# Reading an Interface: A Minibinder for SRP72

The target is SRP72, a subunit of the signal recognition particle, which directs newly made proteins to the endoplasmic reticulum.

Target sequence: MYLAEPELNPLYFRSSQNLTRAKMASGGVSVASLWTEVNRCGQNGDYTRALKALTKILQDNREDVTALQCKIVCLTQNGSFKEALNVMNTHTKMLGSEVVFEKAYCEYRLNRVENALKTIENAPEQTDKLKELYGQVLYRLERYNDCKSVYTDLIRKLPG

Starting binder sequence: SMSVEEIFRELESKLDSPDDDVDLEEVLGQMMELYSLLKEGGPSPEEKRRFRRIVRKFLPRSS

Predicted structure:
Amino acid sequence: MYLAEPELNPLYFRSSQNLTRAKMASGGVSVASLWTEVNRCGQNGDYTRALKALTKILQDNREDVTALQCKIVCLTQNGSFKEALNVMNTHTKMLGSEVVFEKAYCEYRLNRVENALKTIENAPEQTDKLKELYGQVLYRLERYNDCKSVYTDLIRKLPG
Amino acid sequence: SMSVEEIFRELESKLDSPDDDVDLEEVLGQMMELYSLLKEGGPSPEEKRRFRRIVRKFLPRSS
């Protein structure tokens, strides 16, 4: 298959790690240590261990958007797409449009391609990352002319 | 597994084909793969020029 189906963009996790800088202010040493563990485990690909630390962080603050976003990324990296979707659907108000890509990606990976399409089309902004997924969704739906239009846009913006 | 150059040559071999003989599904899939590979490595000026030529043939501008 030409399309990169199982591949998560490496920048995915990089966005998650930018979040650890923001959450060193609460819970004293043990929360700071948990965020250090999340960062280290995520860098090493040990998402199961990162998730254990994130669970403890979320026990301290259930509305921690940063921790929820990290949890979604780790679940997605582990292939736990249904569980990642459950997190996103449970926390819709807290996460809002910040997780549109992650939601559509999990829907796509679960073979819920029409749901992924709706999630992308309802997004308030079409980032390049979201457009890449949009094109793949359209291609899988055999909407080749629509896919063509999206990739024409993307190719025009290609850096270099 | 096809390299960037192999995908370029496959697409370029189709530039002289009549539109009726071109399989949009195949061409589009190849262009999508090429995009992903070039995005990761950052395309050279020559690679950008070659890709724009392919795009002009198969993905004409909307405006």

The site is a mostly helical surface at the C-terminal end of the target sequence. It offers aromatic rings (Tyr139, Tyr144, Tyr151), aliphatic side chains (Leu154, Ile155, Leu158) and charges (Glu132, Lys148, Arg156). The 63-residue binder lays its second helix across this surface, with its third helix alongside. Below, residues numbered above 63 belong to the target, and lower numbers belong to the binder unless stated otherwise.

None of these binders has been made or tested, so all structures and binding effects are predictions. Each trial is compared with the template, the best design up to that point.

## Trial 1: Tyr35→Arg/Lys39→Val/Lys48→Arg

Tyr35→Arg/Lys39→Val/Lys48→Arg renders the binder less sticky toward the target in the model. In helix 2, Tyr35 hydrogen-bonds to Glu132 and lies against Tyr151, Leu154, Ile155 and Leu158. Arginine forms salt bridges with Asp128 and Glu132 but gives up Tyr151 and Leu158. Val39 touches Pro159 and loses the lysine's salt bridge to Glu132, while Arg48 hydrogen-bonds to the target's terminal backbone. The new polar contacts apparently do not repay the losses, and the template stays.

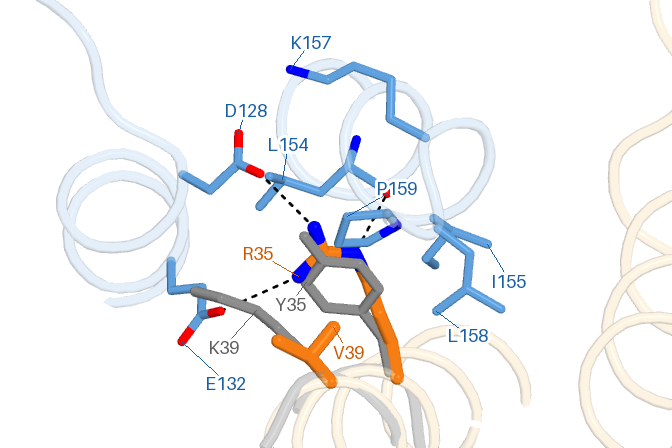
Tyr35→Arg/Lys39→Val near Asp128, Glu132 and Leu158, with the old binder laid onto the new pose (old side chains gray, new ones orange, target residues blue). Each close-up shows one of several predicted models, with close polar atoms joined by dashes; the text goes by what most predictions agree on, which may be fewer bonds.

## Trial 2: Met32→Asp/Glu33→Ile/Glu40→Gln

Met32→Asp/Glu33→Ile/Glu40→Gln is expected to lower affinity sharply. Met32 nestles among Gln136, Tyr139, Cys147 and Tyr151. Aspartate replaces that packing with hydrogen bonds to Tyr151 and the backbone of target Ala4, while the other two new residues only graze the target. The binder shifts, and Leu24 leaves Tyr144. Putting a charge in a largely nonpolar pocket is the likeliest cause, though it is not tested alone.

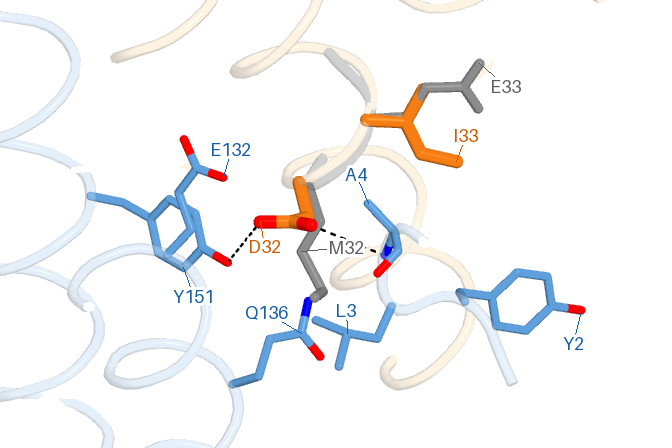
Met32→Asp/Glu33→Ile near target Ala4, Gln136 and Tyr151, with the old binder laid onto the new pose.

## Trial 3: Ser36→Arg

What is modeled here is Ser36→Arg, and it appears to leave binding unaffected. The serine in helix 2 has no lasting contact, whereas the longer arginine reaches target Ala4. One peripheral contact seems to add little, and the mutation is not kept.

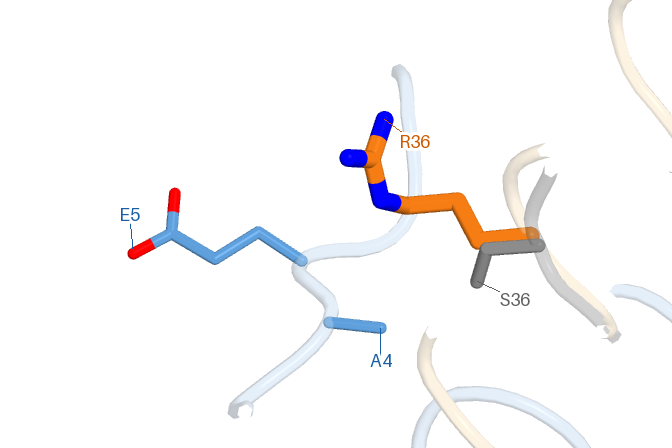
Ser36→Arg beside the target's Ala4 and Glu5.

## Trial 4: Tyr35→Met/Leu38→Gln/Glu40→Trp

For Tyr35→Met/Leu38→Gln/Glu40→Trp, predicted binding is far weaker than the template's. No reliable binding arrangement emerges, so there are no new contacts to read. Of the three original residues, only Tyr35 engages the target extensively, which makes losing its ring a suspect. The other two mutations could also disturb helix 2.

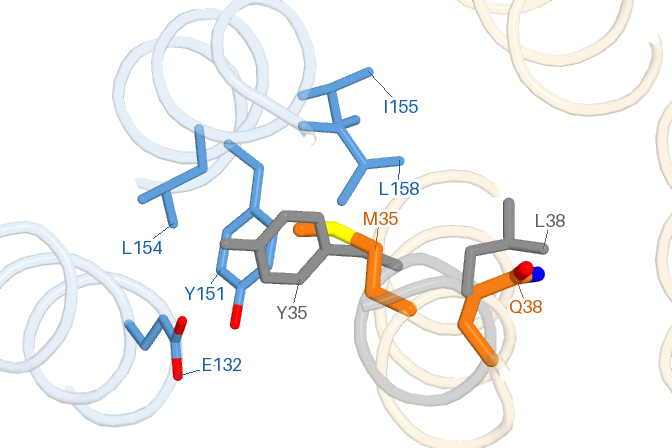
Tyr35→Met/Leu38→Gln laid onto the template's pose, near Glu132, Tyr151 and Leu158.

## Trial 5: Gln30→Met/Pro43→Leu/Arg52→Lys

Gln30→Met/Pro43→Leu/Arg52→Lys versus the template: equivalent in predicted binding. Met30 and the loop residue Leu43 make no lasting contact. In helix 3, Lys52 hydrogen-bonds to the backbone of Leu158, Pro159 and Gly160, where arginine had no steady partner. However, Lys48 leaves Gly160 and Phe51 leaves Leu158, so gains and losses may cancel. The template stands.

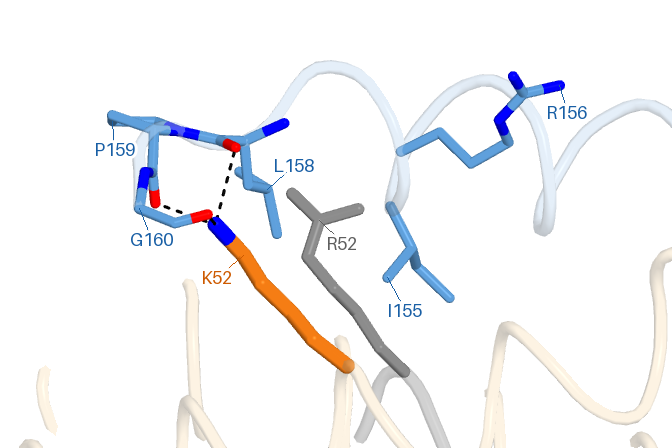
Arg52→Lys beside Leu158, Pro159 and Gly160.

## Trial 6: Tyr35→Leu

Tyr35→Leu makes the modeled binder less sticky. Leucine retains only Tyr151 among the tyrosine's partners and cannot hydrogen-bond to Glu132. This single mutation isolates position 35: being hydrophobic is not enough, and the broad ring probably matters because it spans several target residues at once.

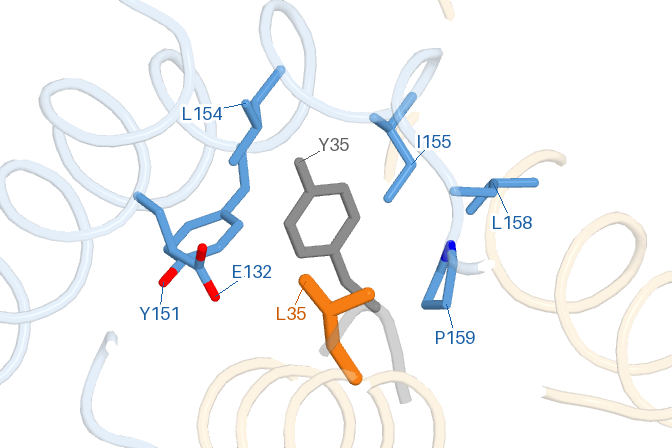
Tyr35→Leu among Glu132, Tyr151, Leu154, Ile155 and Leu158.

## Trial 7: Leu24→Ile

Leu24→Ile is expected to leave affinity intact. Near the start of helix 2, leucine rests on Tyr144, whereas its isomer rests on Lys148. Trading one small contact for another seems to cost nothing, and the template keeps Leu24.

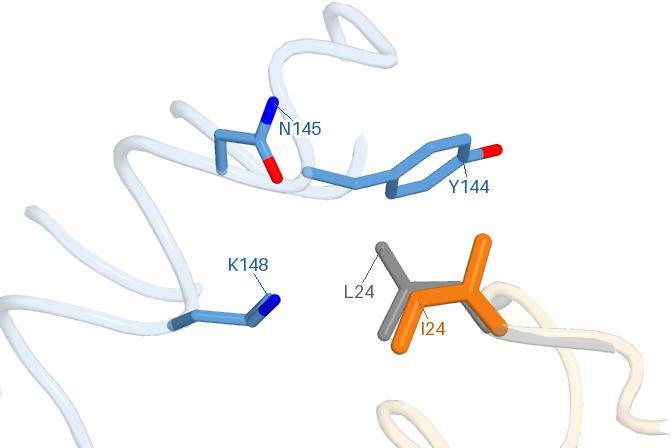
Leu24→Ile near Tyr144, Asn145 and Lys148.

## Trial 8: Glu40→Ala

The model next considers Glu40→Ala, which appears to have no effect on binding. Neither side chain at this helix 2 position holds on to the target, so the charge looks dispensable. The template is unchanged.

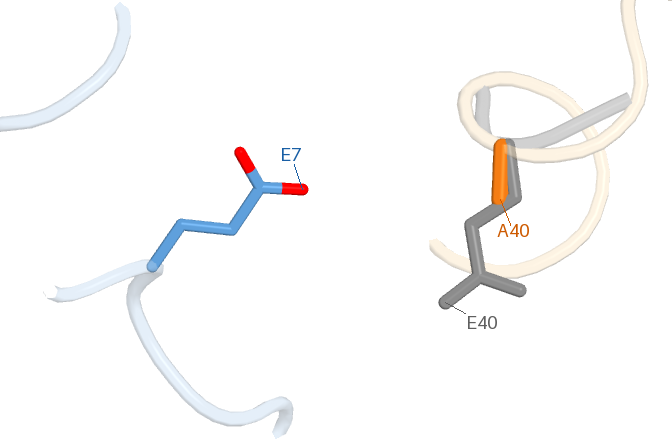
Glu40→Ala with the target's Glu7.

## Trial 9: Met2→Leu/Met32→Ile/Lys48→Gln

The Met2→Leu/Met32→Ile/Lys48→Gln variant has predicted binding on par with the template's. Ile32 keeps Tyr139 and Tyr151 but loses Gln136 and Cys147. Gln48 lets go of Gly160, and Leu2 stays off the target. The binder shifts, bringing Phe8 onto Ile155 and Glu12 into a salt bridge with Arg156, which may compensate. Position 32 can thus accept another nonpolar residue, at least in this combination, but nothing is carried forward.

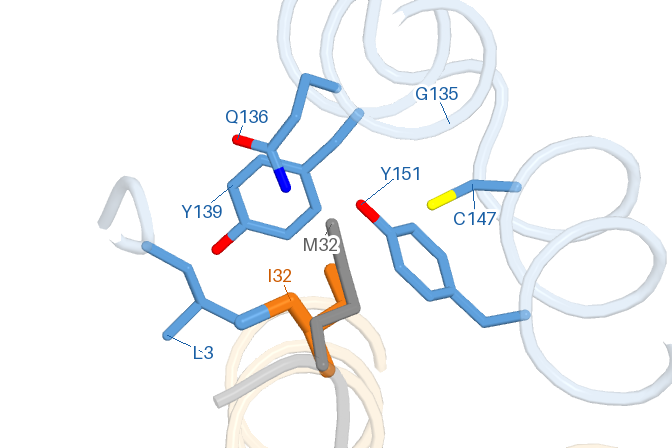
Met32→Ile near Gln136, Tyr139, Cys147 and Tyr151.

## Trial 10: Leu24→Ile/Leu28→Gln/Lys39→Gln

Leu24→Ile/Leu28→Gln/Lys39→Gln leaves the binder far less sticky in the prediction, with no dependable placement on the target. Ile24 is harmless alone, so suspicion falls on the glutamines. One replaces Leu28, which sits among Tyr139, Tyr144, Cys147 and Lys148, and the other removes the salt bridge to Glu132. Their effects cannot be separated.

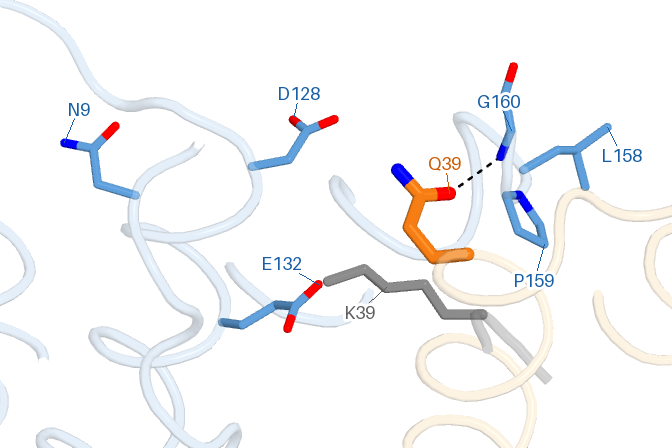
Lys39→Gln with Asp128, Glu132 and Leu158.

## Trial 11: Gln30→Met/Arg52→Lys/Phe58→Tyr

Gln30→Met/Arg52→Lys/Phe58→Tyr is expected to preserve affinity. Met30 now touches target Tyr2, and Lys52 lies against Arg156 and hydrogen-bonds to its backbone. Tyr58 only brushes Lys148, as phenylalanine did. These additions at the rim appear too minor to matter, and the template stays.

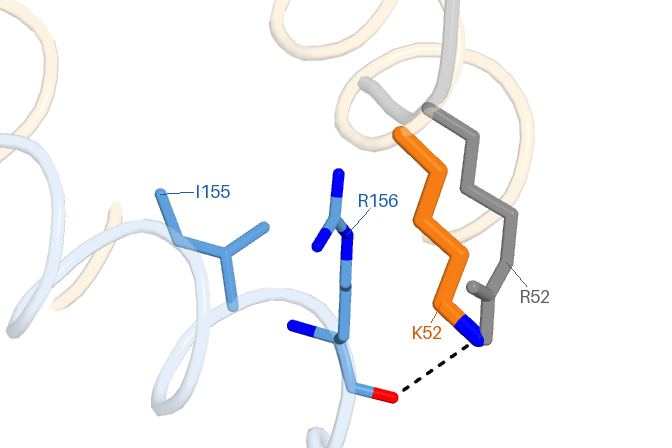
Arg52→Lys beside Ile155 and Arg156.

## Trial 12: Glu25→Pro

Modeling Glu25→Pro suggests that it enhances binding. Both residues make a backbone hydrogen bond to Tyr139 and rest on Tyr144, so the contacts do not explain the gain. Proline is often comfortable in the first turn of a helix, and it may stiffen the start of helix 2 in a useful shape. This variant becomes the template.

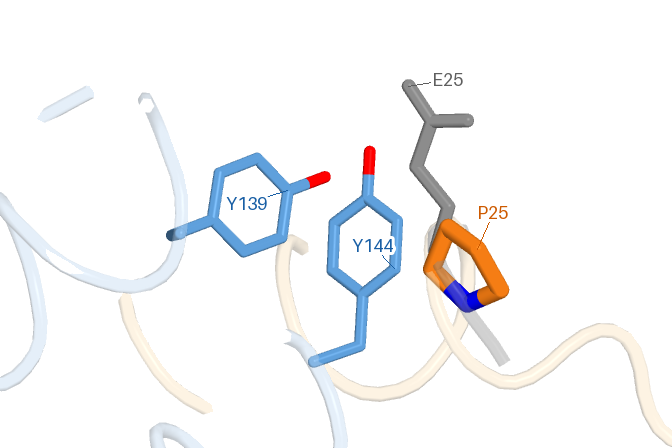
Glu25→Pro against Tyr139 and Tyr144.

## Trial 13: Leu28→Thr

With Leu28→Thr, computed binding matches that of the new template. Threonine retains Tyr139, Tyr144, Cys147 and Lys148 as partners while the binder shifts, bringing Met31 onto Lys148 and taking Val55 off Ile155. Position 28 therefore seems to tolerate a smaller, partly polar side chain. Leu28 remains in the template.

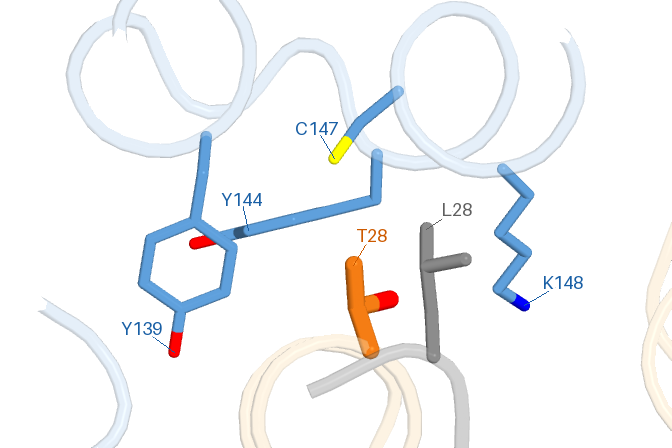
Leu28→Thr among Tyr139, Tyr144, Cys147 and Lys148.

## Trial 14: Lys48→Val/Arg52→Lys/Leu59→Glu

Lys48→Val/Arg52→Lys/Leu59→Glu versus the template: stronger predicted binding. Val48 exchanges a hydrogen bond to Gly160 for packing on Leu158, and Lys52 hydrogen-bonds to the backbone of Arg156 and Leu158. In the loop after helix 3, Glu59 still lies against Lys148 but adds a hydrogen bond to Thr152 and a salt bridge with Arg156. Meanwhile, Tyr35 loses its hydrogen bond to Glu132.

An acid suits this basic patch, and Lys52 has appeared twice without a net gain, but no mutation can take sole credit. All three join Pro25 in the template.

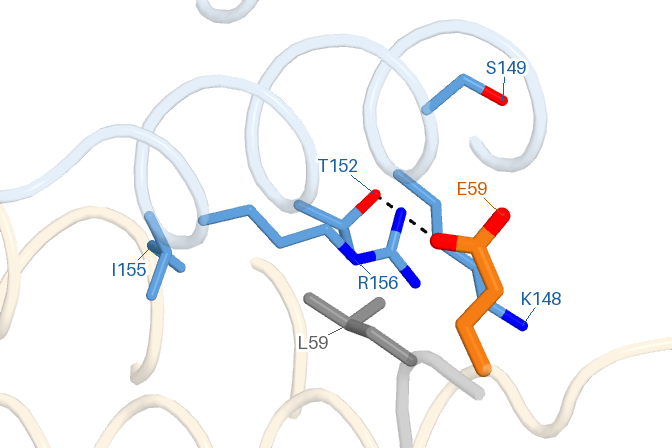
Leu59→Glu near Lys148, Thr152 and Arg156.

## Trial 15: Leu24→Tyr/Tyr35→Arg/Lys39→Asn

Leu24→Tyr/Tyr35→Arg/Lys39→Asn renders the binder much less sticky by prediction, and the model finds no convincing way to seat it. Lys39 is only a marginal contact in this template, whereas Tyr35 still spans its patch. Losing the ring is again a plausible cause, although the other mutations may contribute.

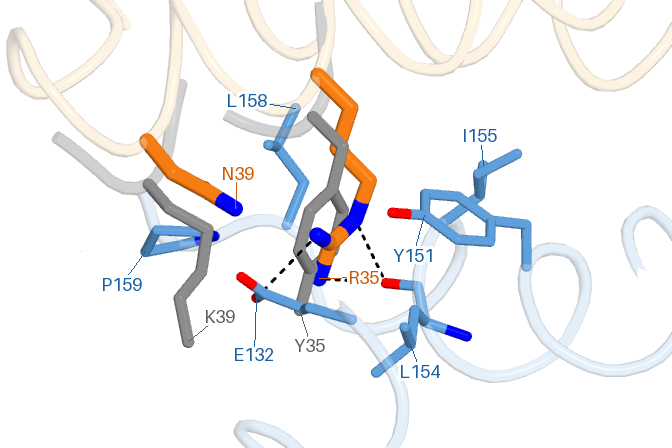
Tyr35→Arg/Lys39→Asn with Glu132, Tyr151, Ile155 and Leu158.

## Trial 16: Leu24→Tyr/Tyr35→Phe/Phe51→Tyr

Leu24→Tyr/Tyr35→Phe/Phe51→Tyr is expected to lower affinity. Each new ring keeps its predecessor's partners, including the whole patch around position 35, so these contacts offer no explanation. Elsewhere, Lys52 stops packing on Arg156 and Leu158, and Val55 leaves Thr152, which hints at a poorer fit for helix 3. Phenylalanine cannot be assumed to stand in for Tyr35, and the template stays.

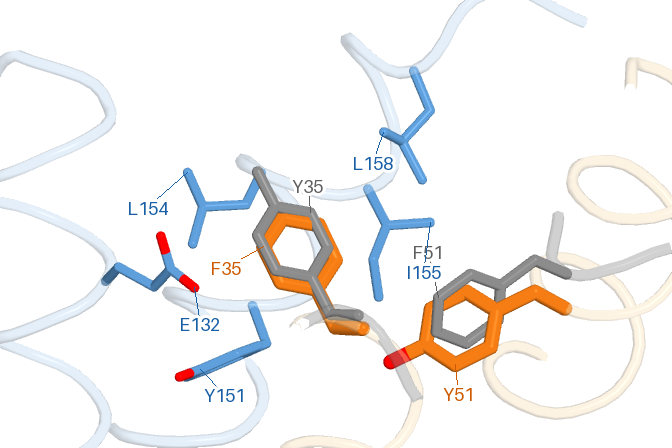
Tyr35→Phe/Phe51→Tyr near Glu132, Tyr151, Ile155 and Leu158.

## Trial 17: Phe51→Leu

When Phe51→Leu is modeled, binding appears unaffected. Both side chains reach from helix 3 to Ile155, so an aliphatic group seems to serve as well as a ring. Tyr35 regains its hydrogen bond to Glu132, while Glu59 loses packing on Thr152. The mutation is not adopted.

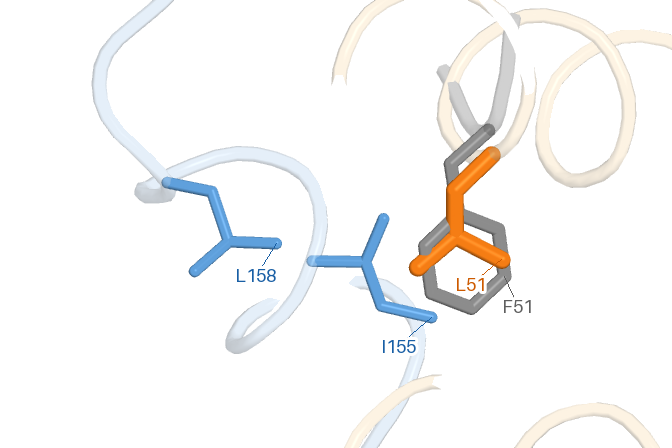
Phe51→Leu beside Ile155 and Leu158.

## Trial 18: Leu24→Phe/Glu26→Asp/Leu28→Ile

Predicted binding for Leu24→Phe/Glu26→Asp/Leu28→Ile is level with the template's. Phe24 extends from Tyr144 to Asn145 and Lys148, Ile28 gives up Tyr144, and Asp26 skims Tyr139 as glutamate did. Glu59 loses packing on Lys148 and Thr152, which may offset the larger ring's reach. The template holds.

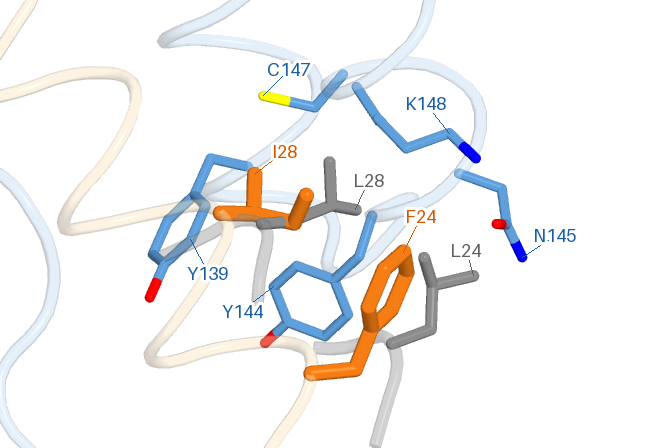
Leu24→Phe/Leu28→Ile near Tyr139, Tyr144, Asn145 and Lys148.

## Trial 19: Arg56→Glu

Arg56→Glu versus the template: equivalent in computed binding. The arginine in helix 3 has no steady partner, and glutamate forms a salt bridge with Arg156. Since Glu59 pairs with that residue in the template, a second acid may have little to add. The mutation is not kept.

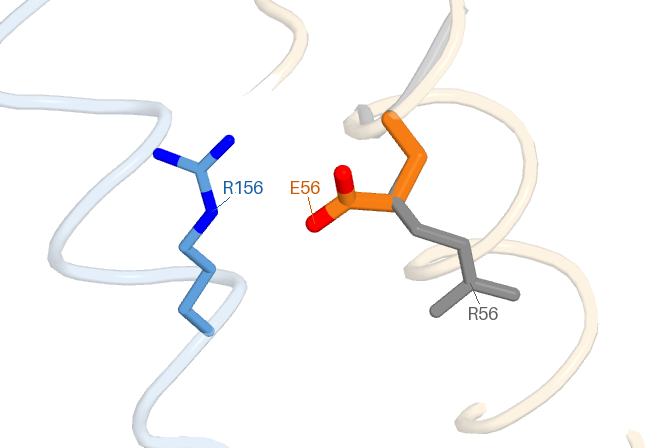
Arg56→Glu beside Arg156.

## The best design and what the target wants

The best design is the template from trial 14, carrying Glu25→Pro/Lys48→Val/Arg52→Lys/Leu59→Glu. It is predicted to bind more strongly than the starting binder, with a confidently modeled interface.

Final binder sequence: SMSVEEIFRELESKLDSPDDDVDLPEVLGQMMELYSLLKEGGPSPEEVRRFKRIVRKFEPRSS

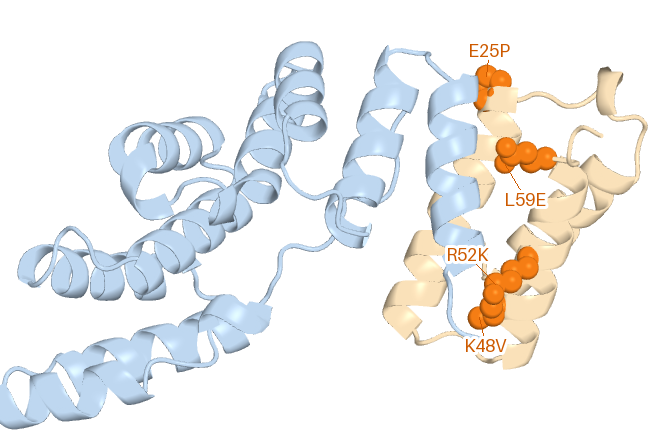
The final complex, with the target pale blue, the binder pale orange and the side chains that differ from the start as orange spheres.

The predictions favor a mostly nonpolar face on helix 2, carried by positions 24, 25, 28, 32 and 35. Tyrosine is preferred at 35, where it covers Tyr151, Leu154, Ile155 and Leu158, and every variant that replaces it fares worse. Position 32 suits a nonpolar side chain between Tyr139 and Tyr151. Positions 24 and 28 are more forgiving, accepting Leu, Ile or Phe at the first and Leu, Ile or Thr at the second. Proline at 25 is the only mutation that improves predicted binding on its own.

Along helix 3 and the following loop, the predictions favor Phe or Leu at 51 against Ile155, together with a combination of valine at 48 on Leu158, lysine at 52 bonding to the target's backbone and glutamate at 59 meeting Thr152 and Arg156. Val55 and Phe58 complete the packing.

The models argue against giving up Tyr35 and, less directly, against aspartate at 32 or glutamine at both 28 and 39. Extra contacts at the rim, as at 36 and 56, bring no predicted gain by themselves.